The site on this bacterial acyltransferase posed a mixed chemical problem. Its short strands and loops placed aliphatic and aromatic side chains beside charged groups and exposed backbone, so a binder had to cover greasy surface without stranding polar atoms. All structures here were computed, and every statement about binding is a prediction from a modeled interface rather than a measurement.

Target sequence: THGIYYQANGRLSIGKGTYIAPNVGLITENHDVSEPNKRAGAKDVIIGEKCWIGMNSVILPGVTLGDHTVVGAGAIVTKSFLEGYCVIAGNPAKKIKEIEK

Starting minibinder, 76 residues: PLPRYRLEIPSDVVDAEKVKKLDLLGKKATVSEKDGTTTVVVDNIESLQKAVDILNLIRDKAKFKGGFMRMYQEEV

This is the structural model for those sequences.
Amino acid sequence: THGIYYQANGRLSIGKGTYIAPNVGLITENHDVSEPNKRAGAKDVIIGEKCWIGMNSVILPGVTLGDHTVVGAGAIVTKSFLEGYCVIAGNPAKKIKEIEK
Amino acid sequence: PLPRYRLEIPSDVVDAEKVKKLDLLGKKATVSEKDGTTTVVVDNIESLQKAVDILNLIRDKAKFKGGFMRMYQEEV
Repeated sequence: THGIYYQANGRLSIGKGTYIAPNVGLITENHDVSEPNKRAGAKDVIIGEKCWIGMNSVILPGVTLGDHTVVGAGAIVTKSFLEGYCVIAGNPAKKIKEIEK
Repeated sequence: PLPRYRLEIPSDVVDAEKVKKLDLLGKKATVSEKDGTTTVVVDNIESLQKAVDILNLIRDKAKFKGGFMRMYQEEV
């Protein structure tokens, strides 16, 4: 009963071979931080090829993940990791390991 | 067998009648009505990438009103 949640105000792109586990949020728009009653504007979420997006994680607006990125379960991904080939985890997510190319 | 994908989109997120008329990369939407709630359903999608492409098509062509869409991975 738990699916992948896509906030659809912005666009979503997911590369081939990528797996997204249950209960992942892909969020393309937040409220404006400086004016909370106001929308911040949509920003796309782009996930590369052969990534693994762990259960219960959240990918925030404007995040791009390069190919071969592993997102740890429960991570809150607040910024891009354009080079890929890494494991990121935590809240906020930080690179914890390189993946050999 | 490879996993299949199912999309569920509430009728307050898109215009359900427009979605039903679209060719969704060879798929057709149906409408599920349960307990006064109308949900647009696209089933039996062969890949995550195709599911995403269909979602973007619906977003672009079916009077998107803002909000959340859901993707389910179905096991065989």

The binder's helix 2 lay against the target from Y6 to I20, while its strand 4 paired with the target's backbone at I4 and Y6. All mutations were made in the binder. Each mutant was built on and compared with the reference, the best design up to that point.

## Mutant 1: Q49N, L55K, F64W, F68M

Together, Q49N, L55K, F64W and F68M seemed to strongly disfavor complex formation in the model. No reliable binding mode emerged. The set shortened an amide that hydrogen-bonded to target G15, put a charge where leucine had met target Y6, and replaced two interface phenylalanines. No single cause could be assigned.

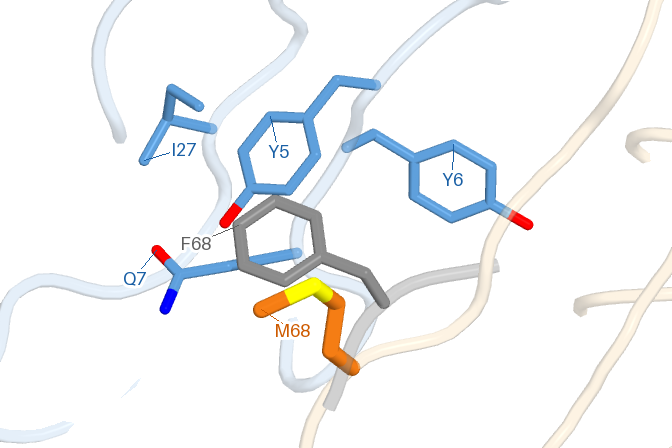
F68M near target Y5, Y6, Q7 and I27, with the old side chain gray, the new one orange and target residues blue. In every panel, a dashed line is a polar contact in that particular model; a bond that most other predictions lack is treated as absent in the text.

## Mutant 2: F64I, G67T

The predicted affinity of the F64I/G67T mutant came out behind the reference. Both positions lay in the loop before strand 4. I64 still touched target A8 but not N9, and T67 kept glycine's backbone hydrogen bond to A8 while losing the one to N9. Branched side chains may have suited this loop poorly.

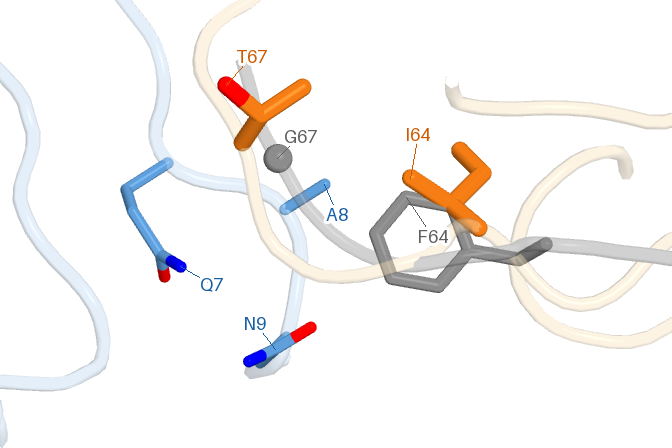
G67T and F64I beside target Q7, A8 and N9.

## Mutant 3: F68M

The affinity of F68M alone was estimated to be lower than that of the reference. In strand 4, methionine preserved the phenylalanine's contacts with target Y5, Y6 and Q7 but no longer reached I27. A long, flexible chain may have cost more to order than it returned in packing.

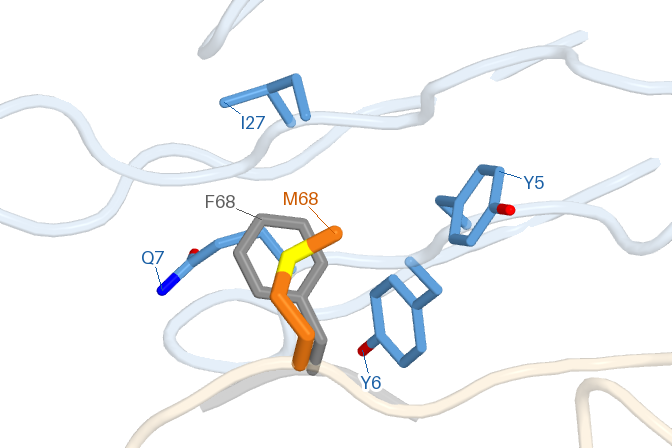
F68M with target Y5, Y6, Q7 and I27.

## Mutant 4: M71I

For predicted binding, M71I was inconsequential. Like methionine, isoleucine rested against target I4 and maintained the backbone pairing with it, as suits a hydrophobic residue that favors strands. Binder R70 lost its hydrogen bond to target Y5 at no evident cost. M71 was retained.

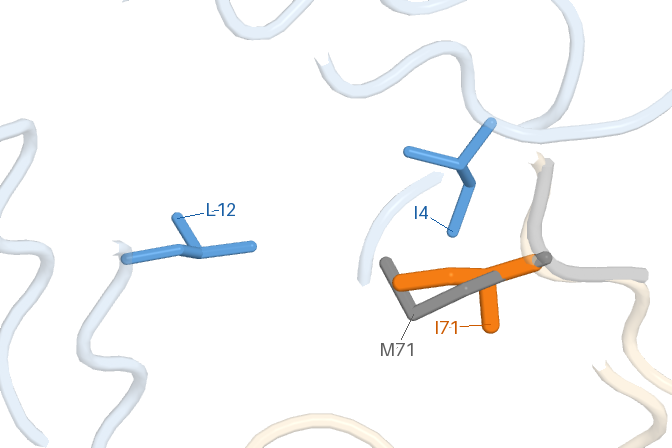
M71I near target I4 and L12.

## Mutant 5: F68S, Q73I

The F68S/Q73I mutant probably bound less strongly, according to the model. S68 exchanged broad aromatic packing for a hydrogen bond to target Q7, and position 73 left target Y19 to pair with I4. The binder shifted, and its R59 lost hydrogen bonds to the target backbone at A8 and N9. Either mutation could have driven the movement.

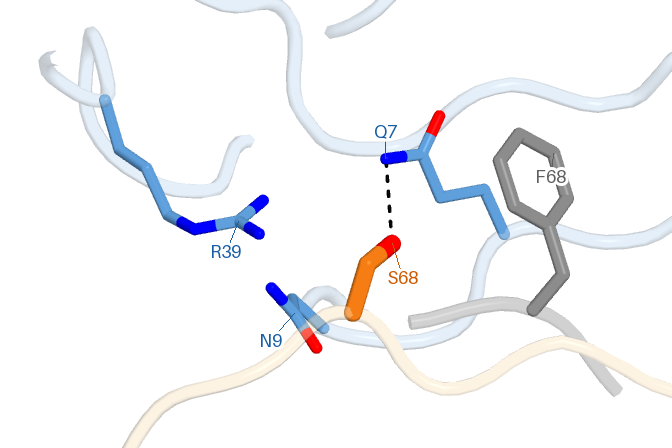
F68S with target Q7, N9 and R39, the old binder overlaid on the new pose.

## Mutant 6: L48I, Q49E, R59S, G67S

Combining L48I, Q49E, R59S and G67S seemed to weigh heavily against the modeled complex, whose arrangement became uncertain. In the reference, L48 covered target I14 and I20, while Q49, R59 and G67 hydrogen-bonded to the target's loops. Glutamate lacks glutamine's donor group and serine lacks arginine's reach, so several anchors may have weakened at once.

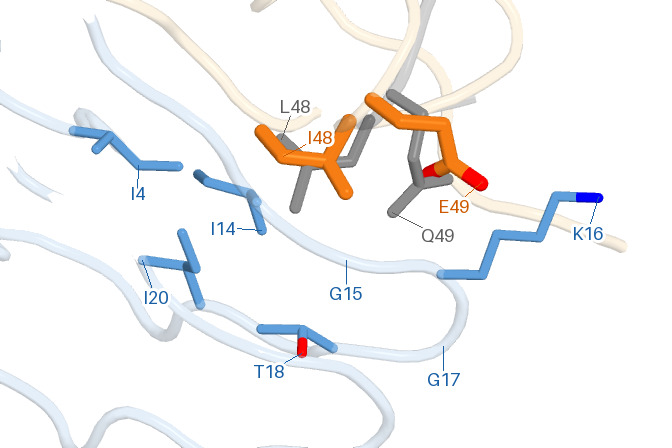
Q49E and L48I near target I4, I14 through T18, and I20.

## Mutant 7: F68A, Q73E

The computed affinity of F68A/Q73E came out ahead, and this mutant became the reference. A68 kept only the contact with target Y5, and E73 merely grazed Y19. This thinner interface did not explain the gain, and neither mutation could be credited alone. It did suggest that neither a ring at position 68 nor contact with target I27 was essential.

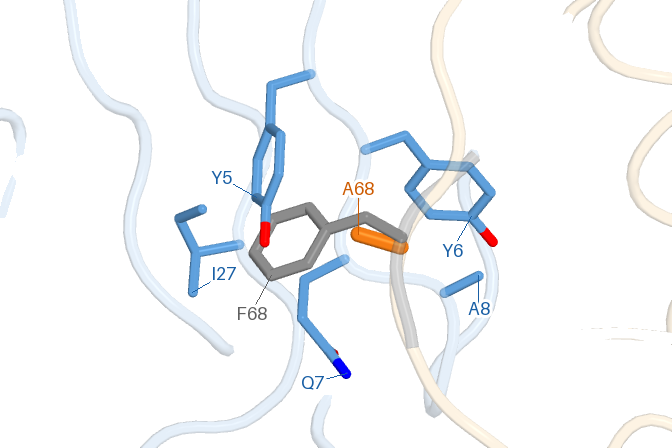
F68A with target Y5 through A8 and I27.

## Mutant 8: R70V

The affinity of R70V was estimated to fall below that of the reference. Arginine had lain against target Y5, whereas valine only brushed H2, G3 and I4. The binder moved, and its Q49 lost packing against target G15 and K16. Arginine's long side chain, well suited to lying along an aromatic ring, may have helped position the strand.

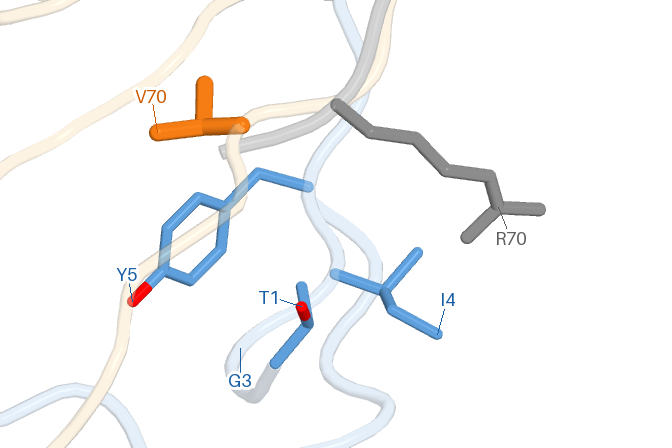
R70V near target T1, G3, I4 and Y5.

## Mutant 9: L55W

For binding to the target, L55W was predicted to be very harmful. Tryptophan preserved this helix position's contact with target Y6, added a hydrogen bond to it and reached A8. These added contacts did not account for the result, although the indole may have been too bulky for the space.

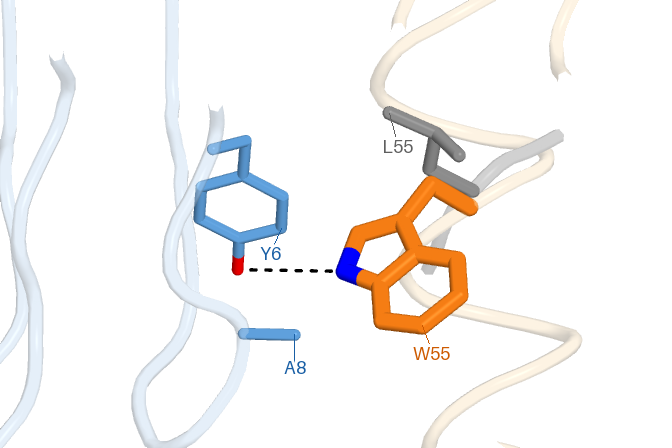
L55W beside target Y6 and A8.

## Mutant 10: L48F, D60E, R70A, E73L

The mutant carrying L48F, D60E, R70A and E73L probably bound far less strongly, and the model could not place it reliably. The set enlarged the residue facing target I14 and I20, lengthened the acid paired with R11, removed the arginine against Y5 and put leucine near Y19. Their effects could not be separated.

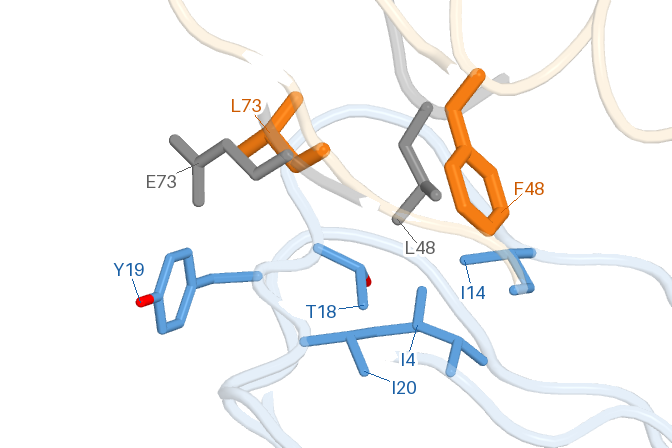
L48F and E73L with target I4, I14, T18, Y19 and I20.

## Mutant 11: P1S, D35N, A62G, V76Q

In the model, P1S, D35N, A62G and V76Q together seemed to favor complex formation, and all were carried forward. None of these loop positions made lasting contact with the target before or after mutation. Any benefit was presumably indirect, perhaps through the binder's flexibility or charge.

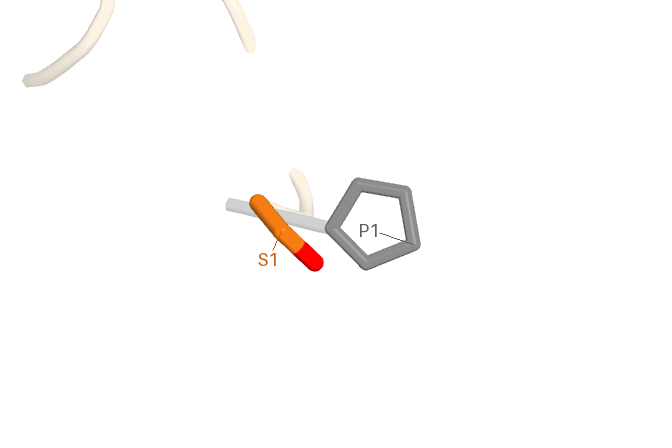
P1S, with no target residue close enough to be drawn.

## Mutant 12: G67A, A68V

The predicted affinity of G67A/A68V came out far behind the reference. V68 still touched target Y5, but position 67 lost its backbone hydrogen bonds to A8 and N9, and binder R59 lost its bond to A8. As with mutant 2, this suggested that the loop needed glycine's small size or conformational freedom, though glycine was never replaced alone.

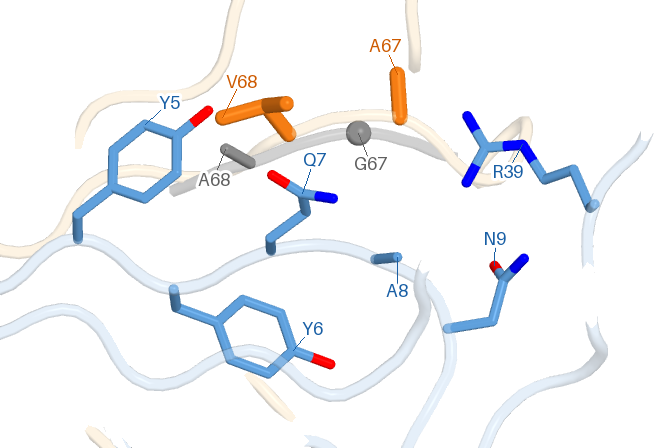
G67A and A68V near target Y5 through N9 and R39.

## Mutant 13: V13I

The affinity of V13I was estimated to be higher, making it the new reference. Neither side chain made steady contact with the target from this loop. Elsewhere, binder R59 gained packing against target Y6 and R11, while binder M69 lost its packing against Y6. The extra methylene may have adjusted the binder's fold, but the contacts gave no direct explanation.

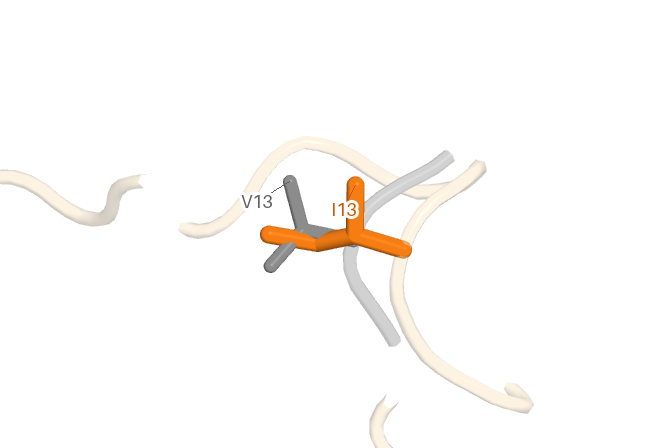
V13I, with no target residue near enough to be shown.

## Mutant 14: Q49L

For predicted binding, Q49L was severely harmful, leaving no dependable model of the complex. In helix 2, glutamine had rested against target G15 and K16 and hydrogen-bonded to the G15 backbone. Leucine cannot form that bond, so the amide was probably an important anchor.

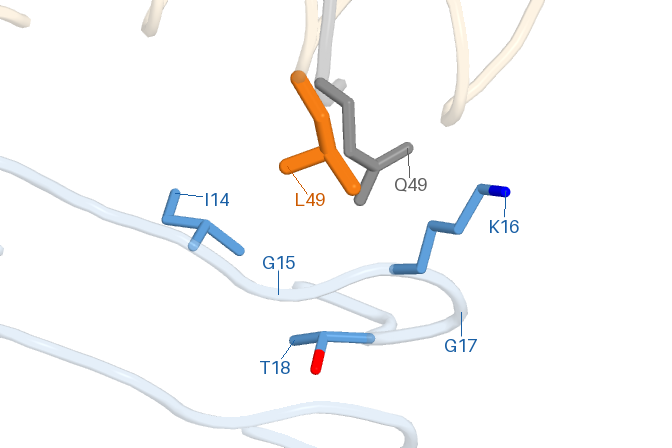
Q49L beside target I14 through T18.

## Mutant 15: L55F

By the model's estimate, L55F probably bound more strongly, and it became the reference. Phenylalanine contacted target A8 as well as Y6. Binder R59 gained hydrogen bonds to target Y6 and the G10 backbone while giving up N9, and binder M69 regained packing against Y6. Binder N56 lost its bond to target L12. A phenyl ring apparently filled the space better than leucine without tryptophan's excess bulk.

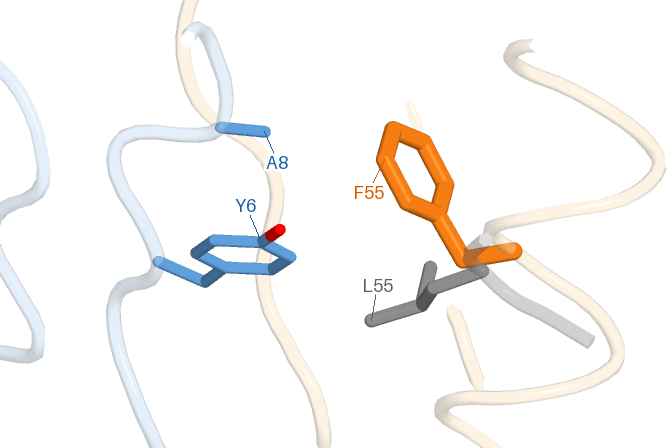
L55F beside target Y6 and A8.

## Mutant 16: A68I, M69L

A68I with M69L seemed to strongly disfavor the predicted complex, and no trustworthy docking arrangement remained. A68 had touched target Y5 and Q7, while M69 had paired with and rested against Y6. Branching at these adjacent positions may have disturbed strand pairing, though either mutation could have been responsible.

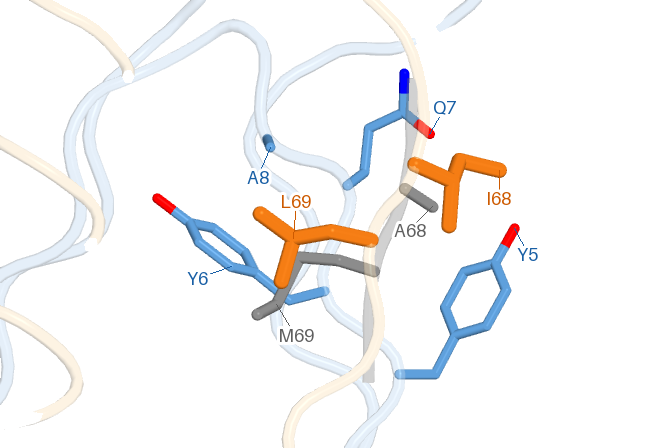
M69L and A68I near target Y5 through A8.

## What the predictions favored

Mutant 15 was the best design overall, with a confidently modeled interface and far stronger predicted binding than the start. It carried P1S, V13I, D35N, L55F, A62G, F68A, Q73E and V76Q.

Final sequence: SLPRYRLEIPSDIVDAEKVKKLDLLGKKATVSEKNGTTTVVVDNIESLQKAVDIFNLIRDKGKFKGGAMRMYEEEQ

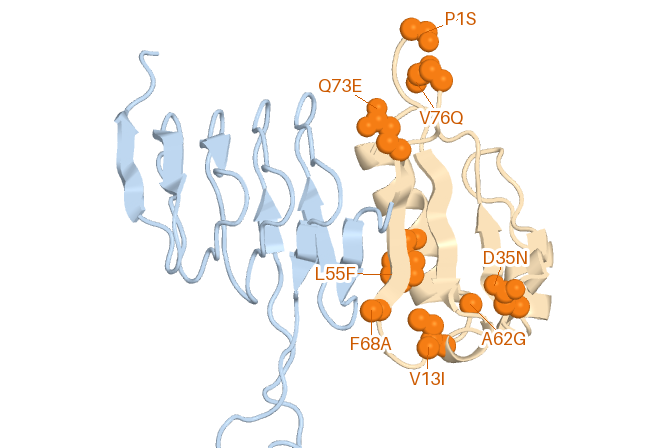
The final complex, with the target pale blue, the binder pale orange and side chains that differ from the start shown as orange spheres.

On helix 2, the predictions favored glutamine at 49 for the target's G15 backbone and phenylalanine at 55 against Y6 and A8. The best design also retained aliphatic L48 and V52 over target L12, I14 and I20, R59 as a donor to target Y6 and the adjoining loop, and D60 paired with target R11, although none was tested alone.

In the loop and strand 4, the predictions favored F64 and G67 beside target A8, a long arginine at 70 against Y5, and backbone pairing from M69 and position 71, where methionine and isoleucine served about equally. Alanine at 68 was favored together with glutamate at 73, which finally hydrogen-bonded to target Y19.

The clearest mutations to avoid were Q49L and L55W, followed by R70V and F68M. Replacing G67 or putting a branched residue at 68 was also disfavored, but only in combinations. More contacts did not reliably mean stronger predicted binding, and some gains came from positions outside the interface.